Mutating an Antibody Fv Against the Copper Chaperone CopZ

The target was the bacterial copper chaperone CopZ: MAVATIEVQGMTCQGCVKSVTKALQAVDGVTSTDVSLEKNQATVTYEEGKTTVSDLKLAIEDAGYDVA

The starting antibody Fv, numbered sequentially along each chain, was: VH: QVQLLESGGKLVKPGGSLRLSCAASGFTIIDYAMIWIRQAPGKGLEWISYIRRKSGKIIYADSLMGRFTISRDNAKNSLYLQMNSLRTEDTAVYYCARHNRIINLKGSSDPYGMHWGQGTLVTVSS VL: DIVMTQSPLSLPVTPGEPASISCRSSQSLQDEDGINFLEWYLQKPGQSPQLLIYLASKRASGVPDRFSGSGSGTDFTLKISRVEAEDAGVYYCMQFNSSSLTFGGGTKVEIK

Predicted starting complex, target first:
Amino acid sequence: MAVATIEVQGMTCQGCVKSVTKALQAVDGVTSTDVSLEKNQATVTYEEGKTTVSDLKLAIEDAGYDVA
Amino acid sequence: QVQLLESGGKLVKPGGSLRLSCAASGFTIIDYAMIWIRQAPGKGLEWISYIRRKSGKIIYADSLMGRFTISRDNAKNSLYLQMNSLRTEDTAVYYCARHNRIINLKGSSDPYGMHWGQGTLVTVSS
Amino acid sequence: DIVMTQSPLSLPVTPGEPASISCRSSQSLQDEDGINFLEWYLQKPGQSPQLLIYLASKRASGVPDRFSGSGSGTDFTLKISRVEAEDAGVYYCMQFNSSSLTFGGGTKVEIK
Repeated sequence: MAVATIEVQGMTCQGCVKSVTKALQAVDGVTSTDVSLEKNQATVTYEEGKTTVSDLKLAIEDAGYDVA
Repeated sequence: QVQLLESGGKLVKPGGSLRLSCAASGFTIIDYAMIWIRQAPGKGLEWISYIRRKSGKIIYADSLMGRFTISRDNAKNSLYLQMNSLRTEDTAVYYCARHNRIINLKGSSDPYGMHWGQGTLVTVSS
Repeated sequence: DIVMTQSPLSLPVTPGEPASISCRSSQSLQDEDGINFLEWYLQKPGQSPQLLIYLASKRASGVPDRFSGSGSGTDFTLKISRVEAEDAGVYYCMQFNSSSLTFGGGTKVEIK
């Protein structure tokens, strides 16, 4: 298990938080997500070997948000 | 069976416009990055644009300077390239492609990487 | 923009001999987990390109064991241990990230 903290730009409401959460939870190997509007970040616990930080960032971008 | 079938390539005069189509079958295009790539005769591969999976955010190659527009129609499972202000250097075979970059060890048998169509020839000449 | 530089541009090879193709990127293709996002494609004469190698070193399904990829960061190599006649064509390296997709200039492998 590993933890990634990803800066997420462009979240302005709880609807944005739900979209990012849904996108991350759809990635195989993600075990928990905590998306914070106030911190502009997503904290993701994931299984190494099933996914990577790059896949998590891509999932957020596929939902329509930029990452740092 | 995954298939991408480009159409619409033909001879066009400089300054003209042309719309290319790519019909996808065997998969749903919203689930993949969808890409246009071209290859001038005797030259290398040059990407034009892609649409990210799901959200549909569009990224263009800098060199095209706003003359080309990519779009998708999810209901028709099709990708399009609108080309305007065509120049002779736009003469190329145009490929439609899909790309899967998500590393997924469970629940998916989708191959990683790009799957290409057969291409359609656009000739821009007086 | 990431620039992908291949060498050599042309590679004549005797059947049965090894071949080696270099690809260099202007920026690292390695992520925080040490994964290298580089792909190799072969375009045989008259055909669309086909995937050979993904994630720098993994062979695509159906690709013979004589093809191998290696490297990390900015320097990558495709090797063919014993070139066969059907290996003729143009080899391209490619990177694909969230903001761009770039091909190398290609390496033409010719069978002598």

All structures and changes in binding described here were computed, and none was checked by measurement.

The light-chain D31M variant was predicted to bind about as well as the parent sequence, which at this stage was the starting design. Light-chain Asp31, in CDR-L1, had hydrogen-bonded to target Ser54 and rested against it, whereas methionine only grazed target Ser54 and Lys57. Other contacts shifted, including a new salt bridge from heavy-chain Arg101 to target Glu61, so gains may have offset losses. The mutation was not kept.

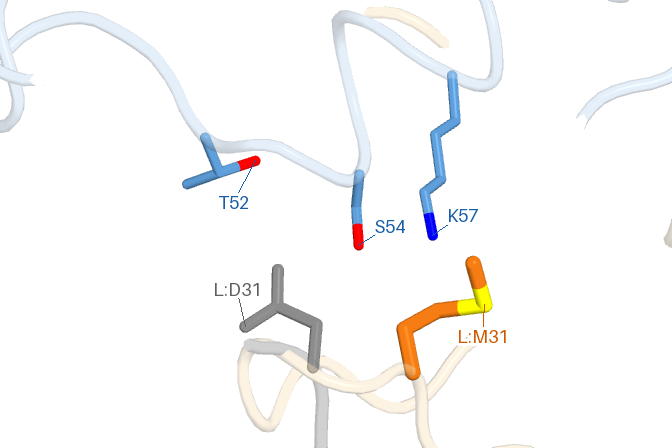
Light-chain D31M near target Thr52, Ser54 and Lys57, with the old side chain in gray, the new one in orange and target residues in blue. These views use one predicted model apiece and draw its polar contacts as dashes; only those that persist from model to model count as bonds in the text.

With light-chain S98R in place, the binder was predicted to outbind the parent sequence. Serine at this CDR-L3 position had offered a hydrogen bond to target Glu61. Arginine formed a salt bridge with that glutamate and lay along the target helix against Lys57, Leu58 and Glu61. Its combination of reach and positive charge probably suited this surface. The variant became the parent sequence.

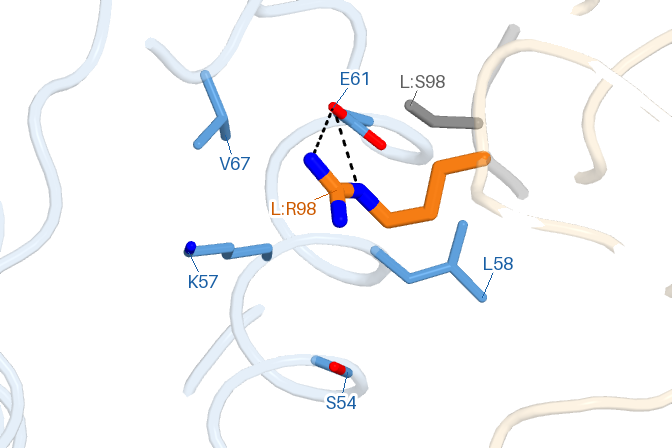
Light-chain S98R with target Ser54, Lys57, Leu58, Glu61 and Val67.

The computed verdict on heavy-chain A33Y/S55A was a greatly improved binder. In CDR-H1, Ala33 had made no lasting contact, and tyrosine just reached target Leu58 and Asp62. In CDR-H2, Ala55 lost the serine side chain's hydrogen bond to the backbone of target Asp62 but preserved the bond between the backbones, while neighboring heavy-chain Lys54 settled against that aspartate. These modest changes did not readily explain so large a gain, and neither mutation could be credited alone. Both were carried forward.

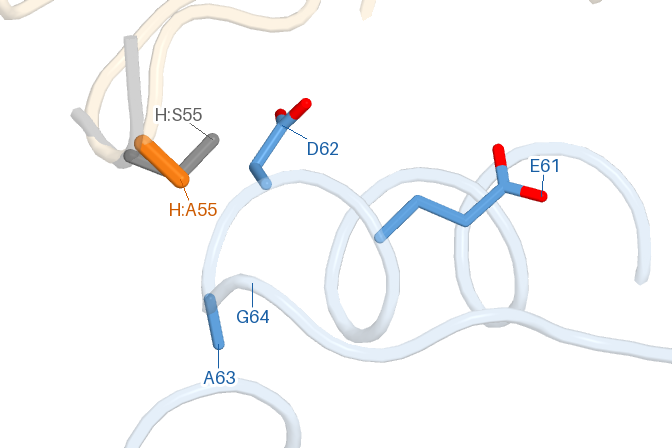
Heavy-chain S55A with target Glu61, Asp62, Ala63 and Gly64.

According to the structural model, light-chain D33T sharply decreased binding. Asp33, in CDR-L1, had hydrogen-bonded to target Tyr46 and to the backbone of target Val53, while packing against Tyr46 and Thr52. Threonine made only glancing contact with Thr52 and Val53. A carboxylate is a good hydrogen-bond acceptor, and a small, branched alcohol apparently could not replace it at the start of this helix. Aspartate was retained.

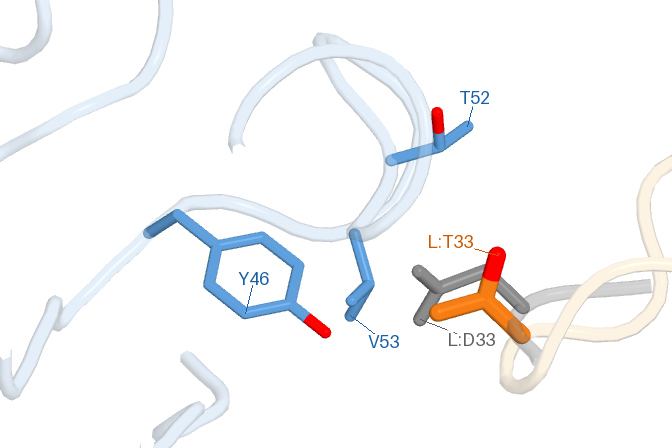
Light-chain D33T with target Tyr46, Thr52 and Val53.

The variant combining heavy-chain N104P with light-chain D31L was predicted to be a much weaker binder than the parent sequence. Heavy-chain Asn104, in CDR-H3, had hydrogen-bonded to the backbones of target Asp28 and Lys50. Proline, which lacks an amide hydrogen and restricts loop shape, held no stable contact. Light-chain Leu31 lost the aspartate's hydrogen bond to target Thr52, and the antibody shifted on the target. Either mutation could have contributed, and both were dropped.

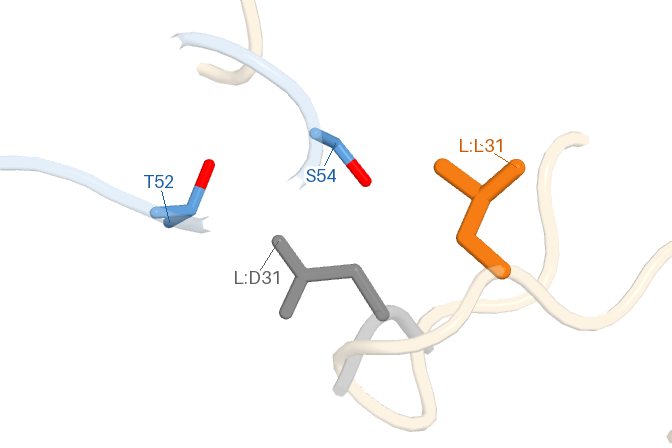
Light-chain D31L with target Thr52 and Ser54.

With heavy-chain N104H and light-chain F37H in place, the binder was expected to underperform the parent sequence. Heavy-chain His104 kept the backbone bond to target Asp28, packed against target Lys50 and Thr51, and hydrogen-bonded to target Asp55. Light-chain His37, however, scarcely met target Ser54, which phenylalanine had covered, and heavy-chain Arg101 lost its links to target Ser54 and Asp55. The losses may have outweighed the gains, and the pair was rejected.

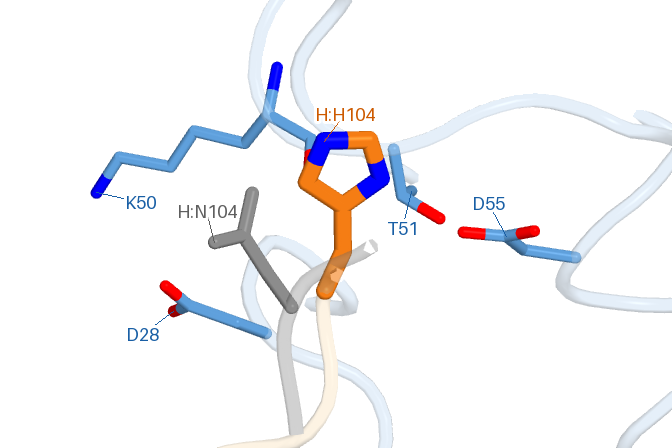
Heavy-chain N104H with target Asp28, Lys50, Thr51 and Asp55.

The light-chain D31E variant was rated an equivalent binder in the prediction. Glutamate preserved the charge but lost the hydrogen bond to target Thr52 and only brushed target Ser54. Together with the methionine result, this suggested that the contacts of light-chain Asp31 were dispensable. The parent sequence was unchanged.

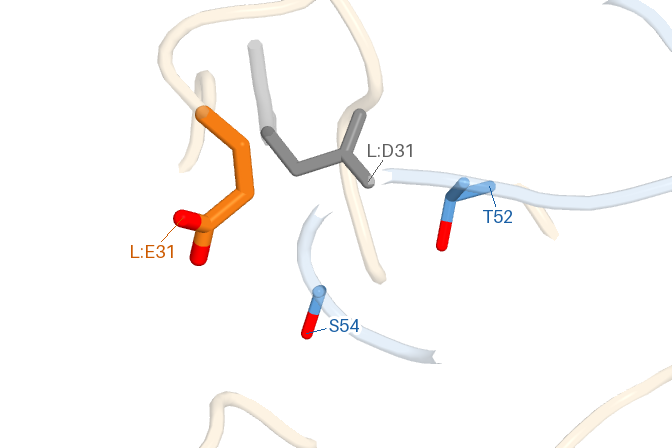
Light-chain D31E with target Thr52 and Ser54.

In the structural model, heavy-chain Y33N with light-chain D33S greatly decreased binding. Heavy-chain Asn33 lacked even the tyrosine's slight contact with target Leu58 and Asp62. Light-chain Ser33 remained near target Tyr46, Thr52 and Val53 but made none of the aspartate's hydrogen bonds. This resembled the threonine result, although the heavy-chain mutation might have added to the loss. Neither was kept.

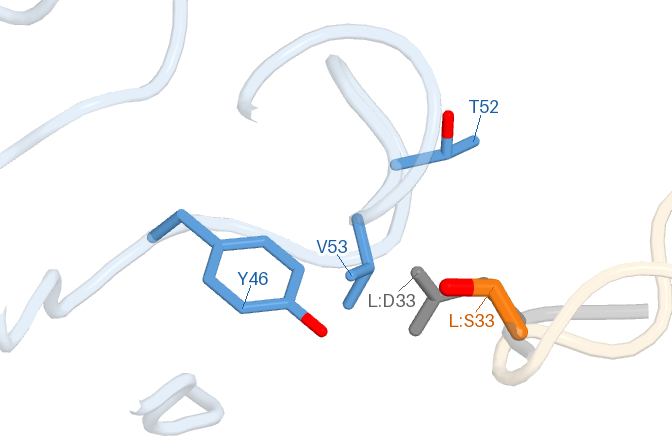
Light-chain D33S with target Tyr46, Thr52 and Val53.

The variant carrying heavy-chain A55S and light-chain D33F was predicted to be a far weaker binder than the parent sequence. The complex could not be modelled reliably, so its contacts were unknown. Serine at heavy-chain position 55 had been compatible with binding in earlier models, which made phenylalanine the likelier cause: its bulky ring could not reproduce the aspartate's hydrogen bonds to target Tyr46 and Val53. The variant was discarded.

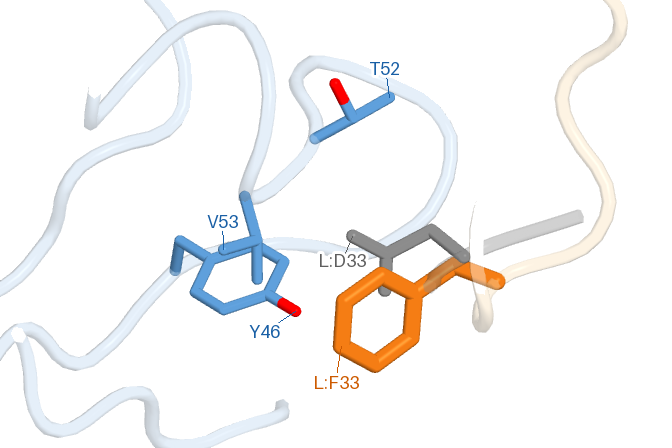
Light-chain D33F, laid onto the earlier design's pose, with target Tyr46, Thr52 and Val53.

With light-chain D33G in place, the binder was computed to fall short of the parent sequence. Removing the side chain left no persistent contact with target Tyr46, Thr52 or Val53, and adjacent light-chain Glu32 no longer packed against Val53. This again pointed to the value of the carboxylate, though the contacts did not show why glycine cost less than threonine. Aspartate stayed.

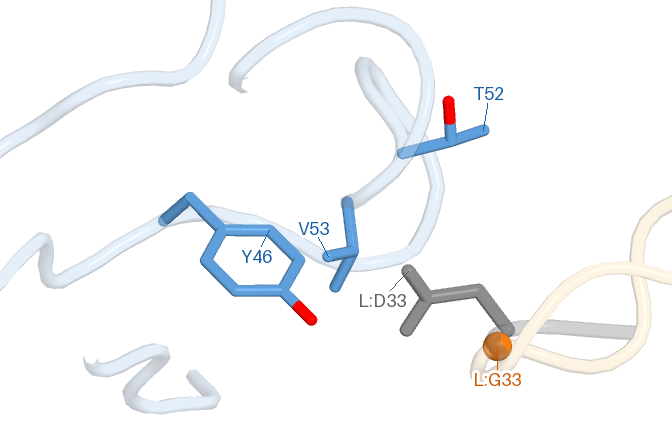
Light-chain D33G with target Tyr46, Thr52 and Val53.

The prediction for heavy-chain L105Q was an impaired binder. Leu105, in CDR-H3, had packed against target Val27, whereas glutamine merely skimmed target Ala26, Val27 and Asp28. A polar amide was probably a poorer partner for valine than a hydrocarbon side chain, and leucine was retained.

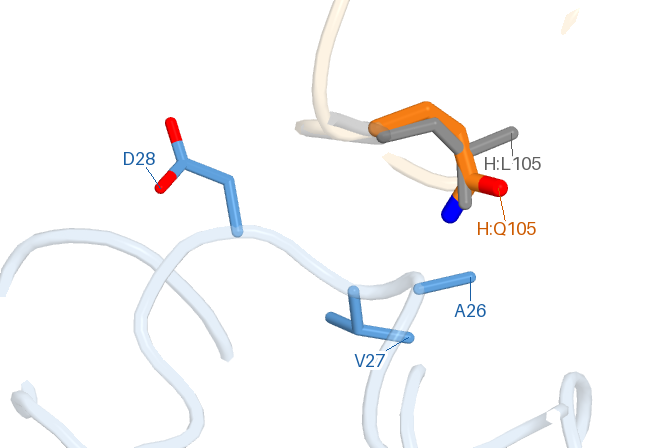
Heavy-chain L105Q with target Ala26, Val27 and Asp28.

According to the model, light-chain D31Y/R98Y strongly decreased binding. Tyr31 lost the hydrogen bond to target Thr52. Tyr98 hardly reached target Glu61, giving up the arginine's salt bridge and its packing against target Ser54, Lys57 and Leu58. Because position 31 had tolerated other residues, the loss of arginine was the more plausible cause, but the effects were not separated. Both mutations were dropped.

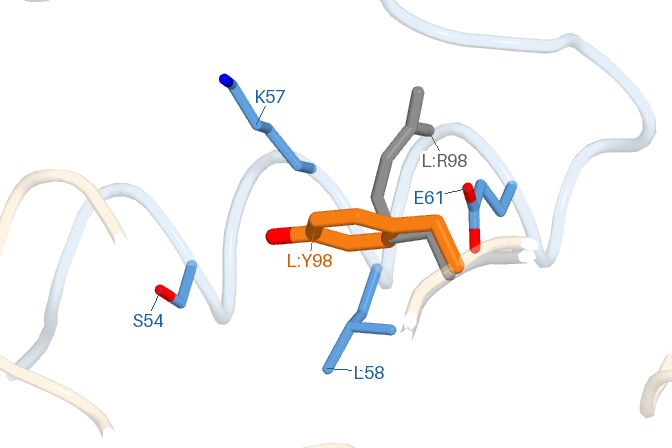
Light-chain R98Y, with the old binder laid onto the new pose, beside target Ser54, Lys57, Leu58 and Glu61.

The heavy-chain I58K/I102R variant was predicted to be a stronger binder than the parent sequence. Position 58, in CDR-H2, had no regular contact with the target before or after. In CDR-H3, Ile102 had packed against target Asp55, Leu58 and Ala59, while arginine only grazed Asp55 and Leu58. Elsewhere, heavy-chain Arg101 lost contacts, but heavy-chain Tyr33 now packed on target Leu58 and hydrogen-bonded to target Glu61, against which heavy-chain Arg52 also packed. The benefit may have come from this rearrangement or from added positive charge near an acidic surface. The variant became the parent sequence.

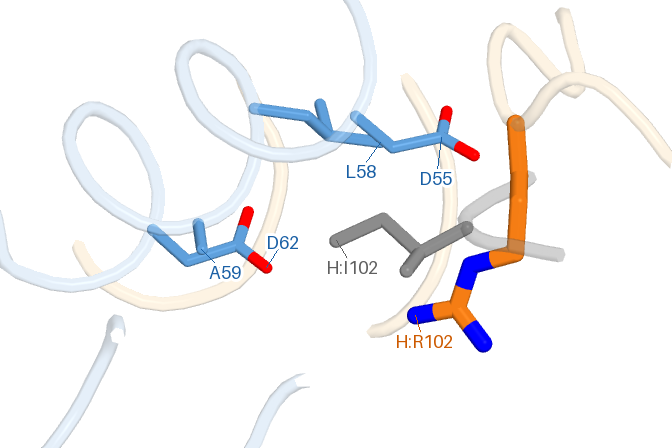
Heavy-chain I102R with target Asp55, Leu58, Ala59 and Asp62.

With heavy-chain I103M in place, the binder was predicted to match the parent sequence. Methionine preserved the hydrogen bond from the CDR-H3 backbone to target Asp55 and added packing against target Thr52 and Asp55. The backbone therefore seemed to matter more here than extra side-chain contact. Isoleucine was retained.

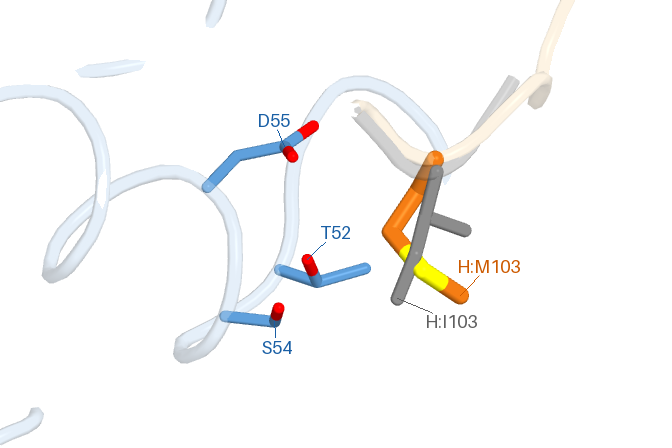
Heavy-chain I103M with target Thr52, Ser54 and Asp55.

The computed verdict on light-chain R98S was an impaired binder. In the parent sequence, Arg98 had hydrogen-bonded to target Ser54, packed against target Lys57 and Glu61, and formed a salt bridge with Glu61. Serine made only marginal contact with target Glu61 and Val67. The reversion supported the earlier gain from arginine, which was kept.

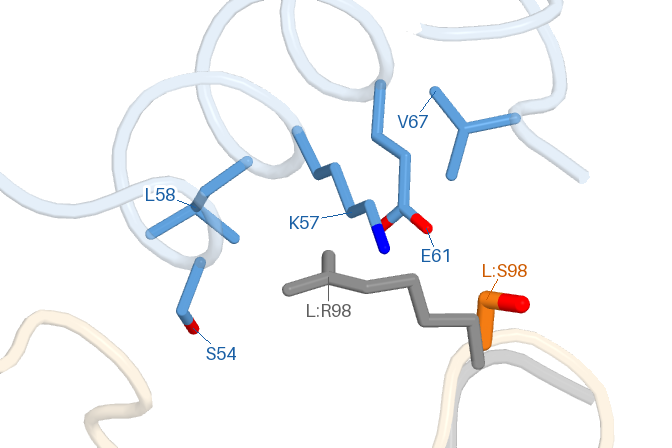
Light-chain R98S with target Ser54, Lys57, Leu58, Glu61 and Val67.

According to the structural model, heavy-chain R102Q with light-chain R98N left binding essentially unaffected. Heavy-chain Gln102 hydrogen-bonded to and packed against target Asp55, which arginine had barely reached. Light-chain Asn98 replaced the salt bridge to target Glu61 with a hydrogen bond and packed against Glu61 and target Val67. Either neutral amides could serve at both sites, or a gain at one masked a loss at the other. The parent sequence stood.

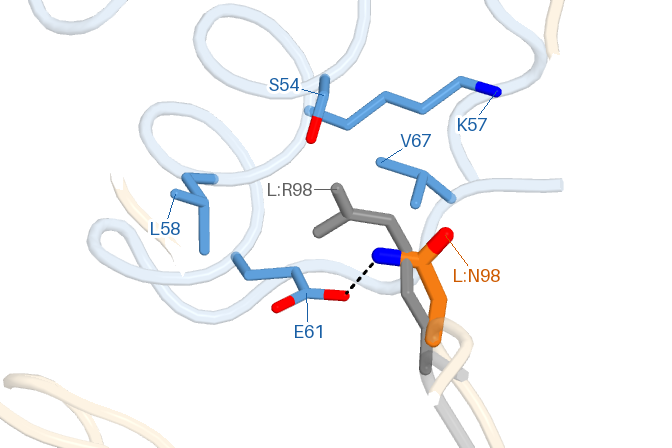
Light-chain R98N with target Ser54, Lys57, Leu58, Glu61 and Val67.

The variant with heavy-chain R53M and light-chain D33E was predicted to be a weaker binder than the parent sequence. Heavy-chain Met53, in CDR-H2, still packed against target Leu58 and Asp62 but could not form the arginine's salt bridge with Asp62. Light-chain Glu33 preserved the hydrogen bonds to target Tyr46 and Val53. The missing salt bridge was thus the more evident explanation, although a cost from the longer glutamate could not be excluded. Neither mutation was adopted.

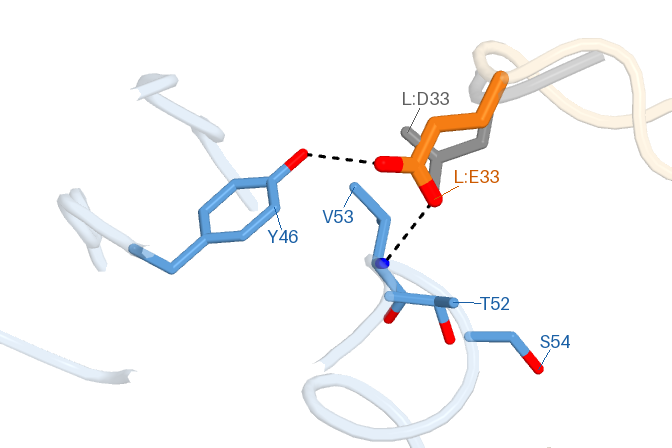
Light-chain D33E with target Tyr46, Thr52, Val53 and Ser54.

With heavy-chain Y33K/R52V in place, the binder was expected to fall far below the parent sequence. Tyr33 had engaged target Leu58 and Glu61, and Arg52, in CDR-H2, had formed salt bridges with target Glu61 and Asp66. No dependable model of the variant complex emerged. Removing an aromatic ring and an arginine that both met Glu61 plausibly undermined this part of the interface, but their shares were unknown. The variant was rejected.

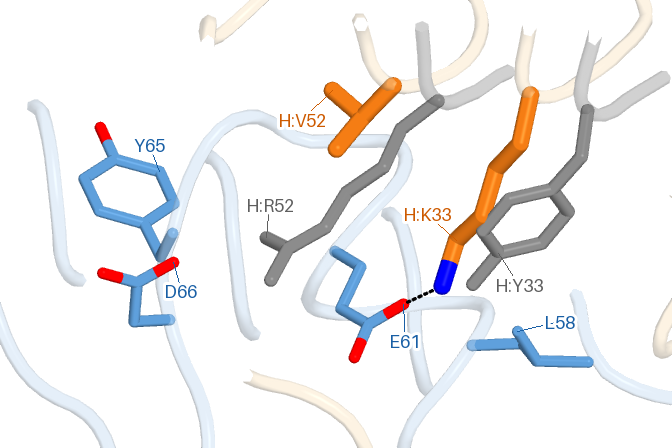
Heavy-chain R52V and Y33K with target Leu58, Glu61, Tyr65 and Asp66.

The best design carried heavy-chain A33Y/S55A/I58K/I102R and light-chain S98R. It had a confidently modelled interface and was predicted to bind far better than the starting design. Its sequence was: VH: QVQLLESGGKLVKPGGSLRLSCAASGFTIIDYYMIWIRQAPGKGLEWISYIRRKAGKKIYADSLMGRFTISRDNAKNSLYLQMNSLRTEDTAVYYCARHNRRINLKGSSDPYGMHWGQGTLVTVSS VL: DIVMTQSPLSLPVTPGEPASISCRSSQSLQDEDGINFLEWYLQKPGQSPQLLIYLASKRASGVPDRFSGSGSGTDFTLKISRVEAEDAGVYYCMQFNRSSLTFGGGTKVEIK

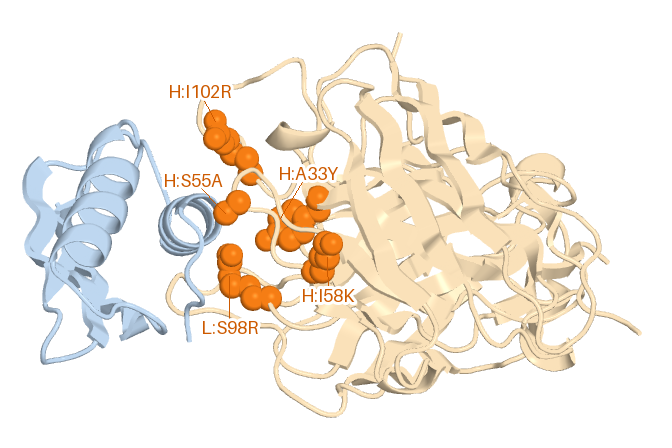
The final complex, with the target in pale blue, the binder in pale orange and side chains that differ from the start as orange spheres.

Overall, the predictions favored positive side chains facing the acidic patch of CopZ: light-chain Arg98 at target Glu61, heavy-chain Arg52 at Glu61 and Asp66, heavy-chain Arg53 at Asp62, and heavy-chain Lys57 at Asp66. Of these, only Arg98 was tested alone. The favored design also placed aromatic heavy-chain Tyr33 against target Leu58 and Glu61, kept hydrophobic heavy-chain Leu105, and used backbone hydrogen bonds from heavy-chain positions 55 and 103 to target Asp62 and Asp55, respectively.

At the start of the target helix, the predictions favored aspartate at light-chain position 33 to hydrogen-bond with target Tyr46 and Val53, supported by light-chain Glu32 pairing with target Lys57 and light-chain Phe37 covering target Ser54. Light-chain position 31 and heavy-chain position 103 tolerated some substitution without predicted gain. The changes to avoid were neutral residues at light-chain position 33, serine at light-chain position 98 and glutamine at heavy-chain position 105. On the weaker evidence of paired mutations, the predictions also disfavored proline at heavy-chain position 104 and the removal of heavy-chain Tyr33, Arg52 or Arg53.